Substitutions in a minibinder against a rhodanese-like protein

The target was a rhodanese-like domain-containing protein from Actinomycetes: MSADDGSAISRLLAENRSSLRRVRPEELETARAAGALVVDIRPLEQRQRDGELPGAVVVDRNVLEWRLDPTSPHRLAIADDPERRVVLVCNEGYSSSLAARTLQLLGLVNATDLCGGFVAWRSTVGGCAAPPHQRGGRTGARSGVGSGRGRS

The starting design was a minibinder of 66 residues: MDFIDSLKDNNPPDDIAYLRDLLEIIRDAKREGETELASEYEDTLRNQARAFGIDEFLRRFEEYIS

Predicted complex (target, then binder):
């Protein structure tokens, strides 16, 4: 998909991204370890097909704004700080950019997304499997990269 | 894990339904001998329950797998 095909949606995407401090795949774990809330907005079908993102919290795209707005009665318990960095992850990094800008308009001034989405992360960071089934589990370290993959 | 239905009294039903879905995935993975996959979904379930703030679920789940 060309980002510069002249369509209105491509222009909106570019405009929204100009307000985002987007996260590259190799930076994601460092951001999480520093306190960023990594939110996977992919539907279950995509997560079952492509694998889980270690350390992420899952929020359905359809209710995302209500679950992350700290003033919403429907907020996640963890969504209590409008200044916390939030990194949205969709499959290829398009819908997450639109959603991140919407969150900024709701007051989540540090909301952003993952460049290239889960697919880009898996292709670069997630491709490194630990030899003896290392679990990157609770720490969200890259050693969890091997978990959730290799089901071909 | 019958206790999950009782959690609907004090938590959003969709949150409880999602945790139930994760438990089903874990159970199915264990039945098929997919130990690593089961462990990955157990970690996802823990992160999710913490994000929802459902402390009783976390306590019961850790007792279940201990």
């Amino acid at each position: 998909m060309s980002a510069d095909d002249g369509s209105a949606i491509s222009r909106l995407l570019a405009e929204n991204r100009s307000s985002l401090r987007r996260v590259r795949p190799e930076e994601l774990e460092t951001a999480r370890a520093a306190g960023a809330l990594v939110v996977d907005i992919r539907p279950l079908e995509q997560r079952q097909r492509d694998g889980e993102l270690p350390g992420a919290v899952v929020v359905d795209r359809n209710v995302l704004e209500w679950r992350l707005d700290p003033t919403s009665p429907h907020r996640l318990a963890i969504a209590d700080d409008p200044e916390r960095r939030v990194v949205l992850v969709c499959n290829e990094g398009y819908s997450s950019s639109l959603a991140a800008r919407t969150l900024q308009l709701l007051g989540l001034v540090n909301a952003t997304d993952l460049c290239g989405g889960f697919v880009a992360w898996r292709s670069t960071v997630g491709g490194c499997a630990a030899p003896p089934h290392q679990r990157g589990g609770r720490t969200g370290a890259r050693s969890g990269v091997g978990s959730g993959r290799g089901r071909s | 894990m019958d206790f999950i239905d009782s959690l609907k009294d004090n938590n959003p039903p969709d949150d409880i339904a999602y945790l139930r879905d994760l438990l089903e995935i874990i159970r199915d993975a264990k039945r098929e001998g997919e130990t690593e996959l089961a462990s990955e979904y157990e970690d996802t379930l823990r992160n999710q329950a913490r994000a929802f703030g459902i402390d009783e679920f976390l306590r019961r789940f850790e007792e279940y797998i201990s």

The target site combined a hydrophobic strand at V57 and V58, a loop from L76 to I78, and the charged residues R47, E52 and R67. The binder met it with D15 and Y18 from helix 2, and Y41, T44, Q48, A51 and F52 from helix 3. All structures and outcomes here were computed, and none was tested by experiment. Each variant was built from the working design, the best so far, and compared with it.

The first variant, E40H+Y41W, altered helix 3, where E40 grazed target R149 and Y41 lay against target E52 and hydrogen-bonded to it. It underperformed the starting design in silico, and no binding pose could be assigned with confidence. Loss of the tyrosine hydroxyl was a plausible cause, although the two substitutions were not separated.

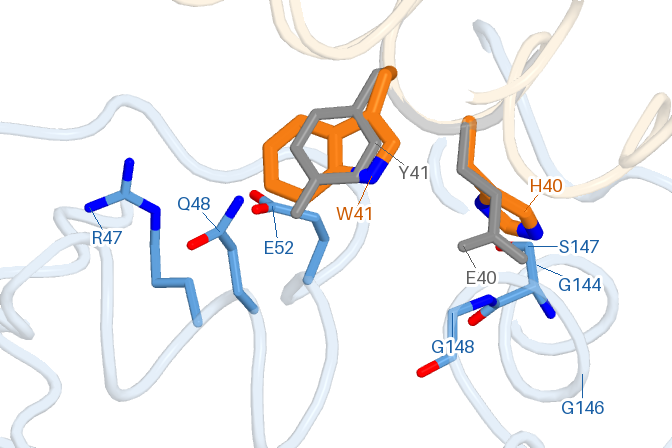
E40H+Y41W is shown near target R47, Q48 and E52, with old side chains gray, new ones orange and target residues blue. Throughout, dashed lines are the polar contacts of just the one model drawn; a bond that most other predictions lack is treated as absent in the text.

D21E lengthened an acidic side chain in helix 2 that had no consistent contact with the target. The modelled interface improved, and this variant became the working design. The binder shifted and E21 just reached target L44, so the extra methylene may have helped, though so light a contact explained little.

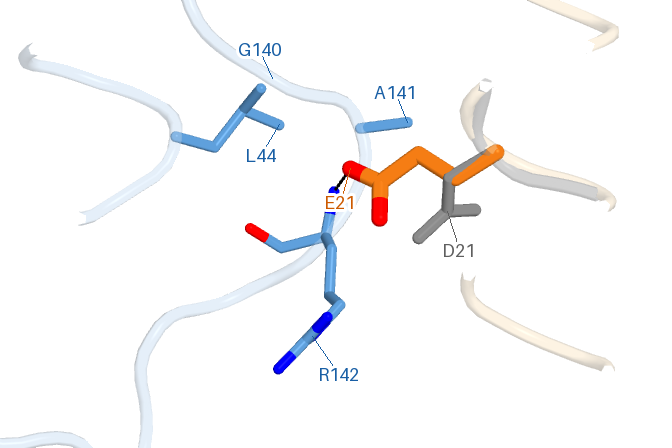
D21E is shown near target L44 and R142.

Q48Y replaced a helix 3 glutamine that rested on target V58 and hydrogen-bonded to its backbone. The variant underperformed badly in silico and could not be placed reliably. A rigid aromatic ring was probably too bulky for a position so close to the target strand.

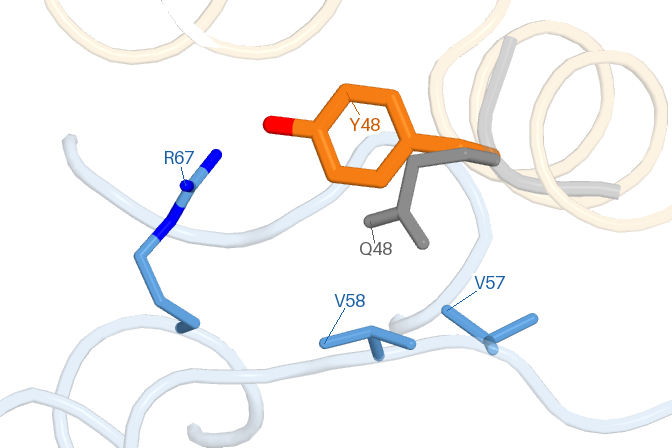
Q48Y is shown with target V57, V58 and R67.

Y18E+E34K+Q48Y combined the same replacement with changes in helix 2 and the following loop. Binder Y18 had hydrogen-bonded to target R47 and, like Q48, touched target V58, while binder E34 had leaned on target H133 and hydrogen-bonded to it. The modelled interface deteriorated sharply, leaving no dependable pose. Q48Y alone had done as much, so the effects of its companions remained unknown.

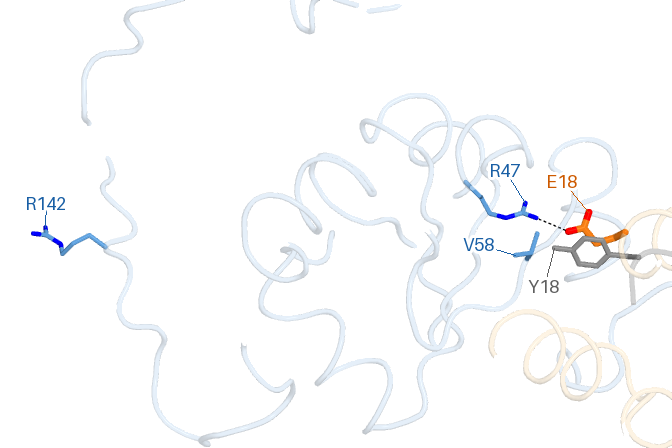
Y18E is shown with target R47, V58 and R142.

In E40I+Q48Y, the glutamine beside target V58 changed together with binder E40, which brushed target E52, A129 and P131. This variant also fell far behind in silico, with its placement uncertain. Isoleucine two helical turns away apparently could not compensate for the tyrosine.

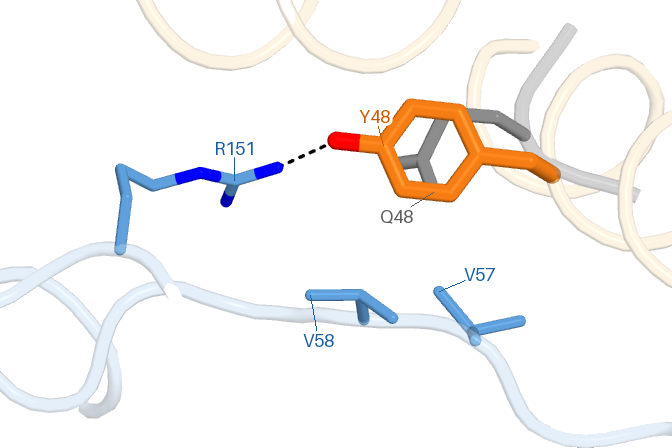
Q48Y is shown with target V57, V58 and R151.

D15T+E40Q neutralized two binder carboxylates: D15, which formed a salt bridge with target R67, and the lightly engaged E40. The pair underperformed in silico and gave no convincing pose. Threonine cannot offer arginine a complementary charge, which made the lost salt bridge the likelier cause.

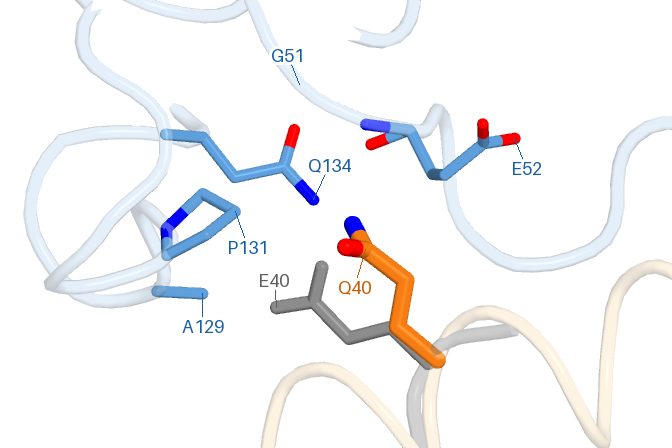
E40Q is shown near target E52, A129 and P131.

L37K+E40Q paired that same change at E40 with one at L37, a helix 3 residue without a regular target partner. The modelled interface improved, and both substitutions were carried forward. In a shifted pose, Q40 settled against target E52 and K37 grazed target Q48, while binder D43 and N47 gained hydrogen bonds to the backbone of target G55 and A56, respectively. A less negative helix may have approached target E52 more easily. The result also pointed to D15T as the liability in the preceding variant.

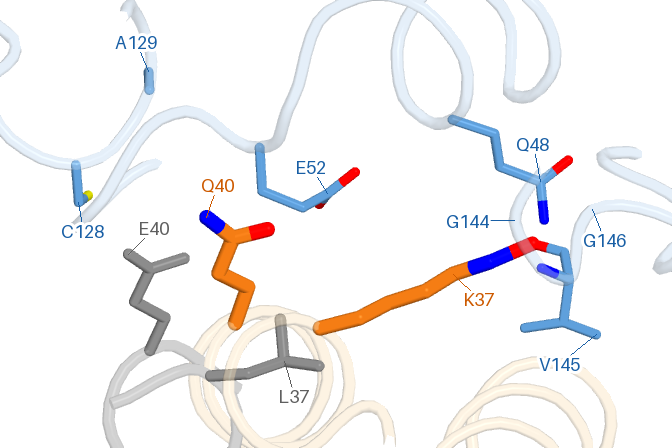
L37K+E40Q is shown with target Q48 and E52.

D28R reversed a charge at a helix 2 position that did not engage the target. Performance in silico was essentially unchanged, and the substitution was not kept. Arginine found no lasting partner either, as might be expected outside the interface.

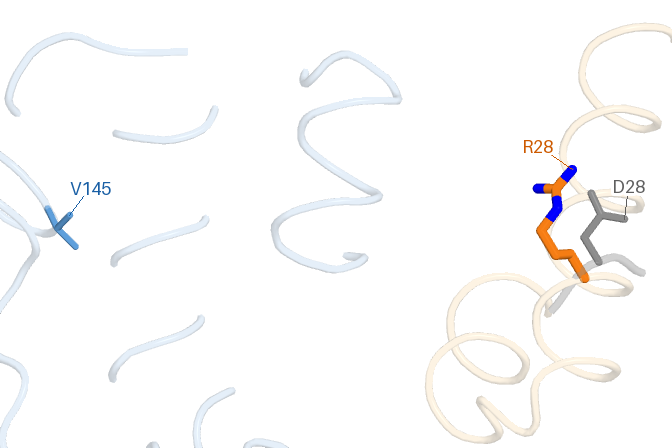
D28R is shown with target V145.

F52Y added a hydroxyl to the helix 3 ring that lay against target L76. This variant outperformed the working design in silico and replaced it. Y52 kept the same contact, while binder E21 packed against target L44 and binder N47 lost its bond to the backbone of target A56. Tyrosine may have suited a partly exposed position, but no direct contact of the hydroxyl accounted for the gain.

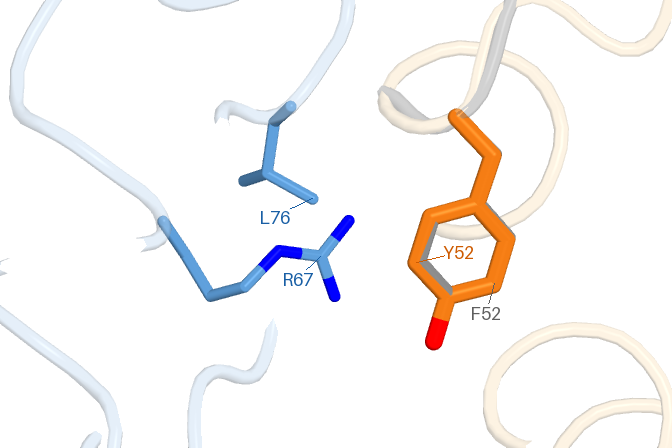
F52Y is shown with target R67 and L76.

K30R+Q40F+Y52F changed K30, a helix 2 residue clear of the target, along with Q40 on target E52 and Y52 on target L76. The modelled interface deteriorated greatly. F40 touched target E52 and P54, and F52 stayed on target L76, but the binder moved. Its E21 and N47 gained hydrogen bonds, whereas those from Y18 to target R47 and from Y41 to target E52 disappeared, as did packing of I25 on target L44. Undoing F52Y probably contributed, and the ring at position 40 may have displaced the binder.

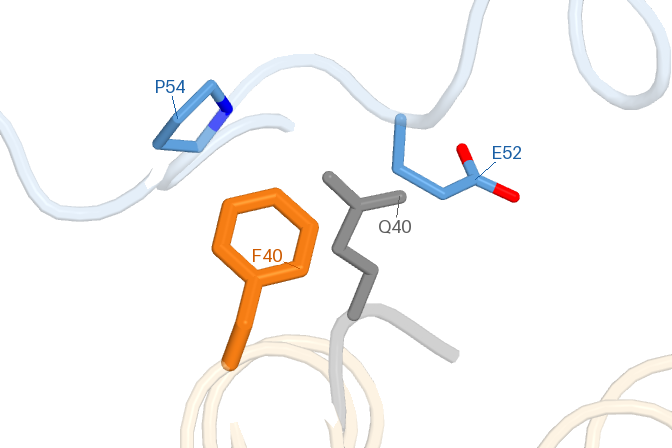
Q40F is shown with target E52 and P54.

Y41N+Q48H+A51I altered the contact face of helix 3. Y41 had bonded to target E52 and Q48 to target V58, while A51 nestled against target V57 and I78, its backbone hydrogen-bonded to that of target A77 and I78. The variant underperformed by a wide margin in silico and had no trustworthy pose. Branched isoleucine could have forced the backbones apart, although either other change might also have been responsible.

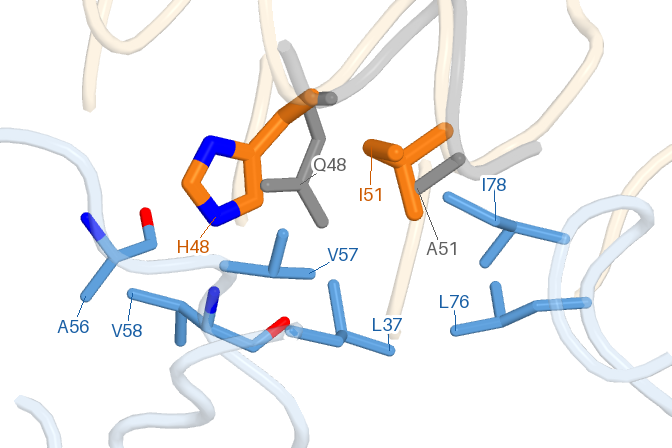
Q48H+A51I is shown with target V57, V58, L76 and I78.

P13A replaced a proline early in helix 2 that made no persistent target contact. A large deterioration of the modelled interface followed. Alanine made none either, so the contacts offered no explanation. Proline often sits well in the first turn of a helix, and it may have helped to position nearby binder D15.

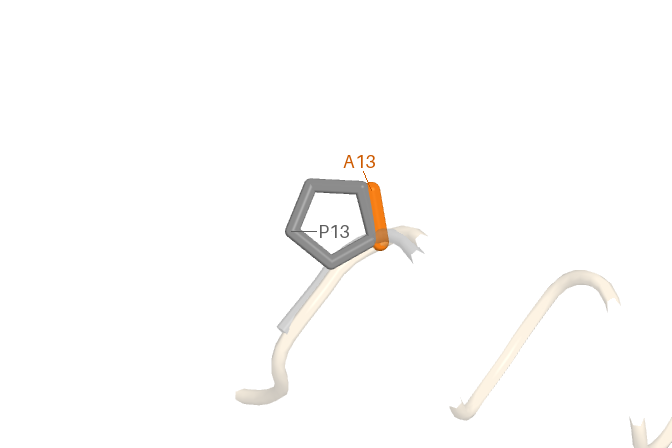
P13A is shown with no target residue close enough to draw.

Q40P put proline within helix 3, where glutamine lay against target E52. It underperformed in silico. P40 preserved that contact, but binder Y41 lost its hydrogen bond to target E52 and binder I25 left target L44. Lacking a backbone amide hydrogen, proline probably distorted the helix.

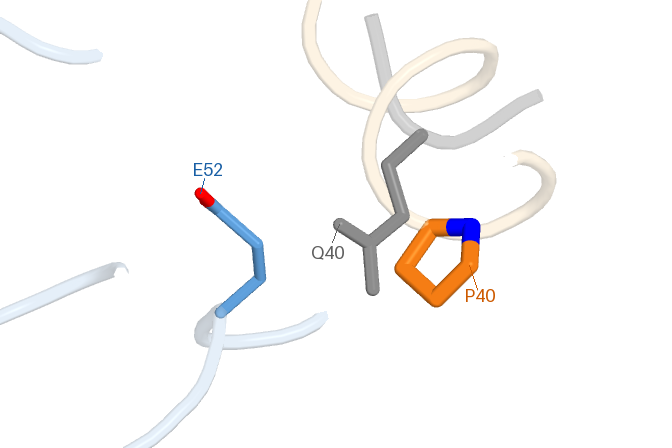
Q40P is shown with target E52.

K37R+A51E+G53D changed K37, by then without a stable contact, A51 against target V57 and I78, and the loop residue G53, which skimmed target A77. The modelled interface deteriorated severely, and no clear pose emerged. As with isoleucine, a larger residue at position 51 may not have fitted, here with the added cost of burying a charge. Losing the flexible glycine could also have mattered.

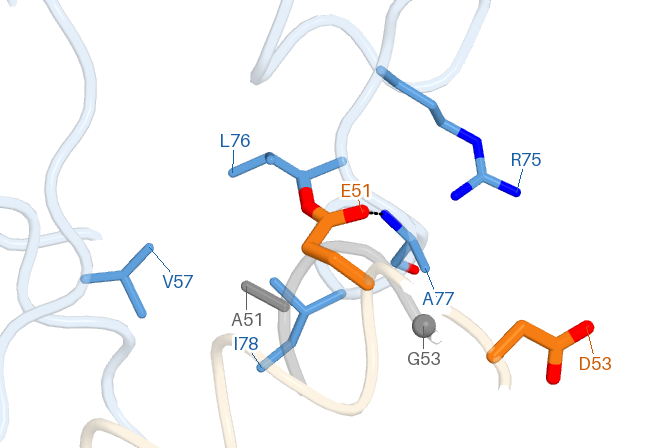
A51E+G53D is shown with target V57, L76, A77 and I78.

Y52D exchanged the binder's ring on target L76 for a short carboxylate. In silico it underperformed heavily, and the binder's position became uncertain. Both phenylalanine and tyrosine had covered this leucine, suggesting a need for nonpolar surface that aspartate could not supply.

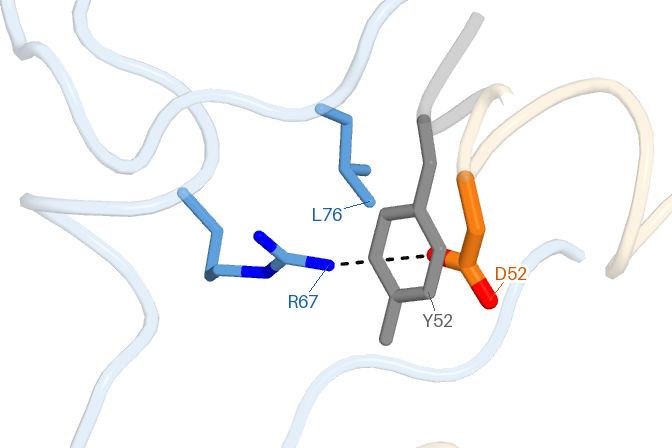
Y52D is shown with target R67 and L76.

D15N converted the helix 2 salt-bridge partner of target R67 into an amide of similar size. The modelled interface deteriorated markedly, even though N15 still hydrogen-bonded to the arginine and binder N47 regained its bond to the backbone of target A56. Together with the earlier threonine variant, this implied that the negative charge itself mattered.

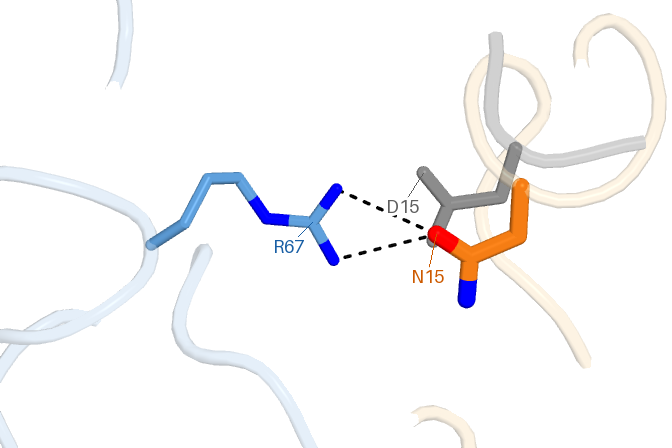
D15N is shown with target R67.

I26V+D28E+Q48A changed two helix 2 residues that lacked target contacts and shortened Q48, which still packed against target V58 and bonded to its backbone. The variant outperformed the working design in silico, and all three substitutions were retained. The pose shifted, A48 lightly touched target A56 and V57, and binder E21 no longer packed on target L44. The glutamine's hydrogen bond was thus dispensable in this combination. Alanine may have allowed an approach that tyrosine and histidine obstructed, but its contribution was not isolated.

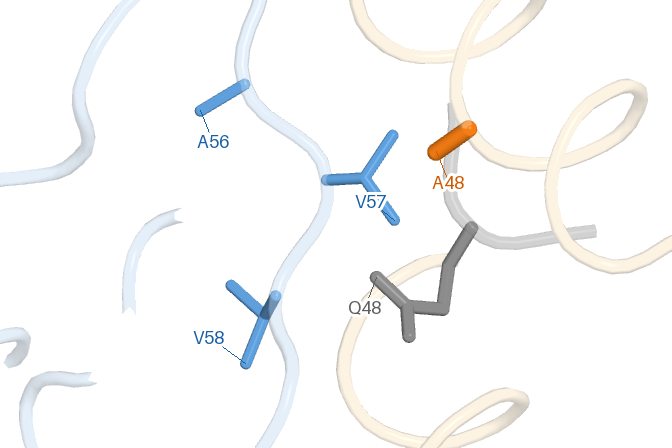
Q48A is shown with target A56, V57 and V58.

N10K+E34D+S39E altered helix 1, a loop and helix 3, respectively, at positions then making no sustained target contact. The modelled interface improved, and the variant was adopted. None of the new residues engaged the target, and the only added contact brought binder D14 near the like-charged target D60, which could hardly explain a gain. An effect on the binder's own fold was possible.

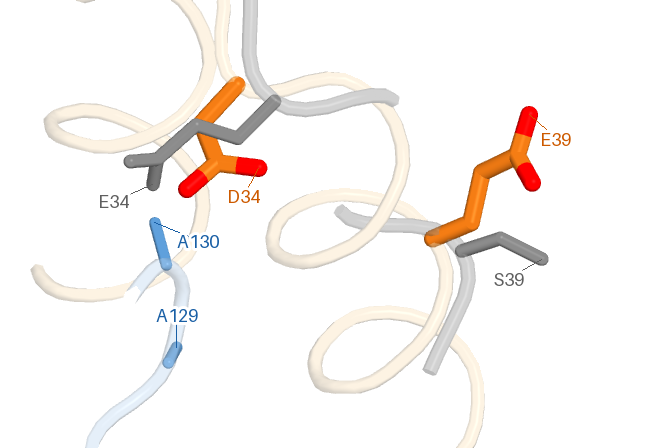
E34D+S39E is shown near target A129 and A130.

This variant was the best overall and far outperformed the starting design in silico. It carried N10K+D21E+I26V+D28E+E34D+L37K+S39E+E40Q+Q48A+F52Y, giving the sequence: MDFIDSLKDKNPPDDIAYLRELLEIVREAKREGDTEKAEQYEDTLRNAARAYGIDEFLRRFEEYIS

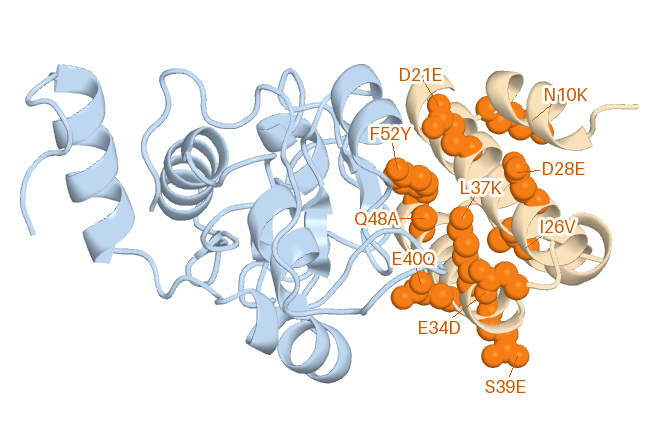
The final complex is shown with the target pale blue, the binder pale orange and side chains that differ from the start as orange spheres.

The final interface was predicted with confidence, and several partnerships had changed as the binder moved. Binder Y18 now lay across target E52, A56, V57 and V58, while binder L22 and I25 also packed on target E52. Binder Q40, Y41 and T44 gathered around target P54, and binder E36 formed a salt bridge with target R135. Hydrogen bonds to the target backbone ran from binder Y18 to A56, Y41 to E52, T44 and N47 to G55, and Y52 to V58.

The predictions most clearly favored a binder with a negative charge at position 15, facing target R67, and an aromatic ring at 52, preferably tyrosine, against target L76. Proline at 13 was also favored, despite making no steady contact. With less certainty, because the evidence came from combined substitutions, they favored tyrosines at 18 and 41, neutral glutamine at 40, and alanines at 48 and 51, where helix 3 approached the target strand and loop. They disfavored a neutral residue at 15, a bulky ring at 48, aspartate at 52, proline at 40 and, probably, a large or charged side chain at 51.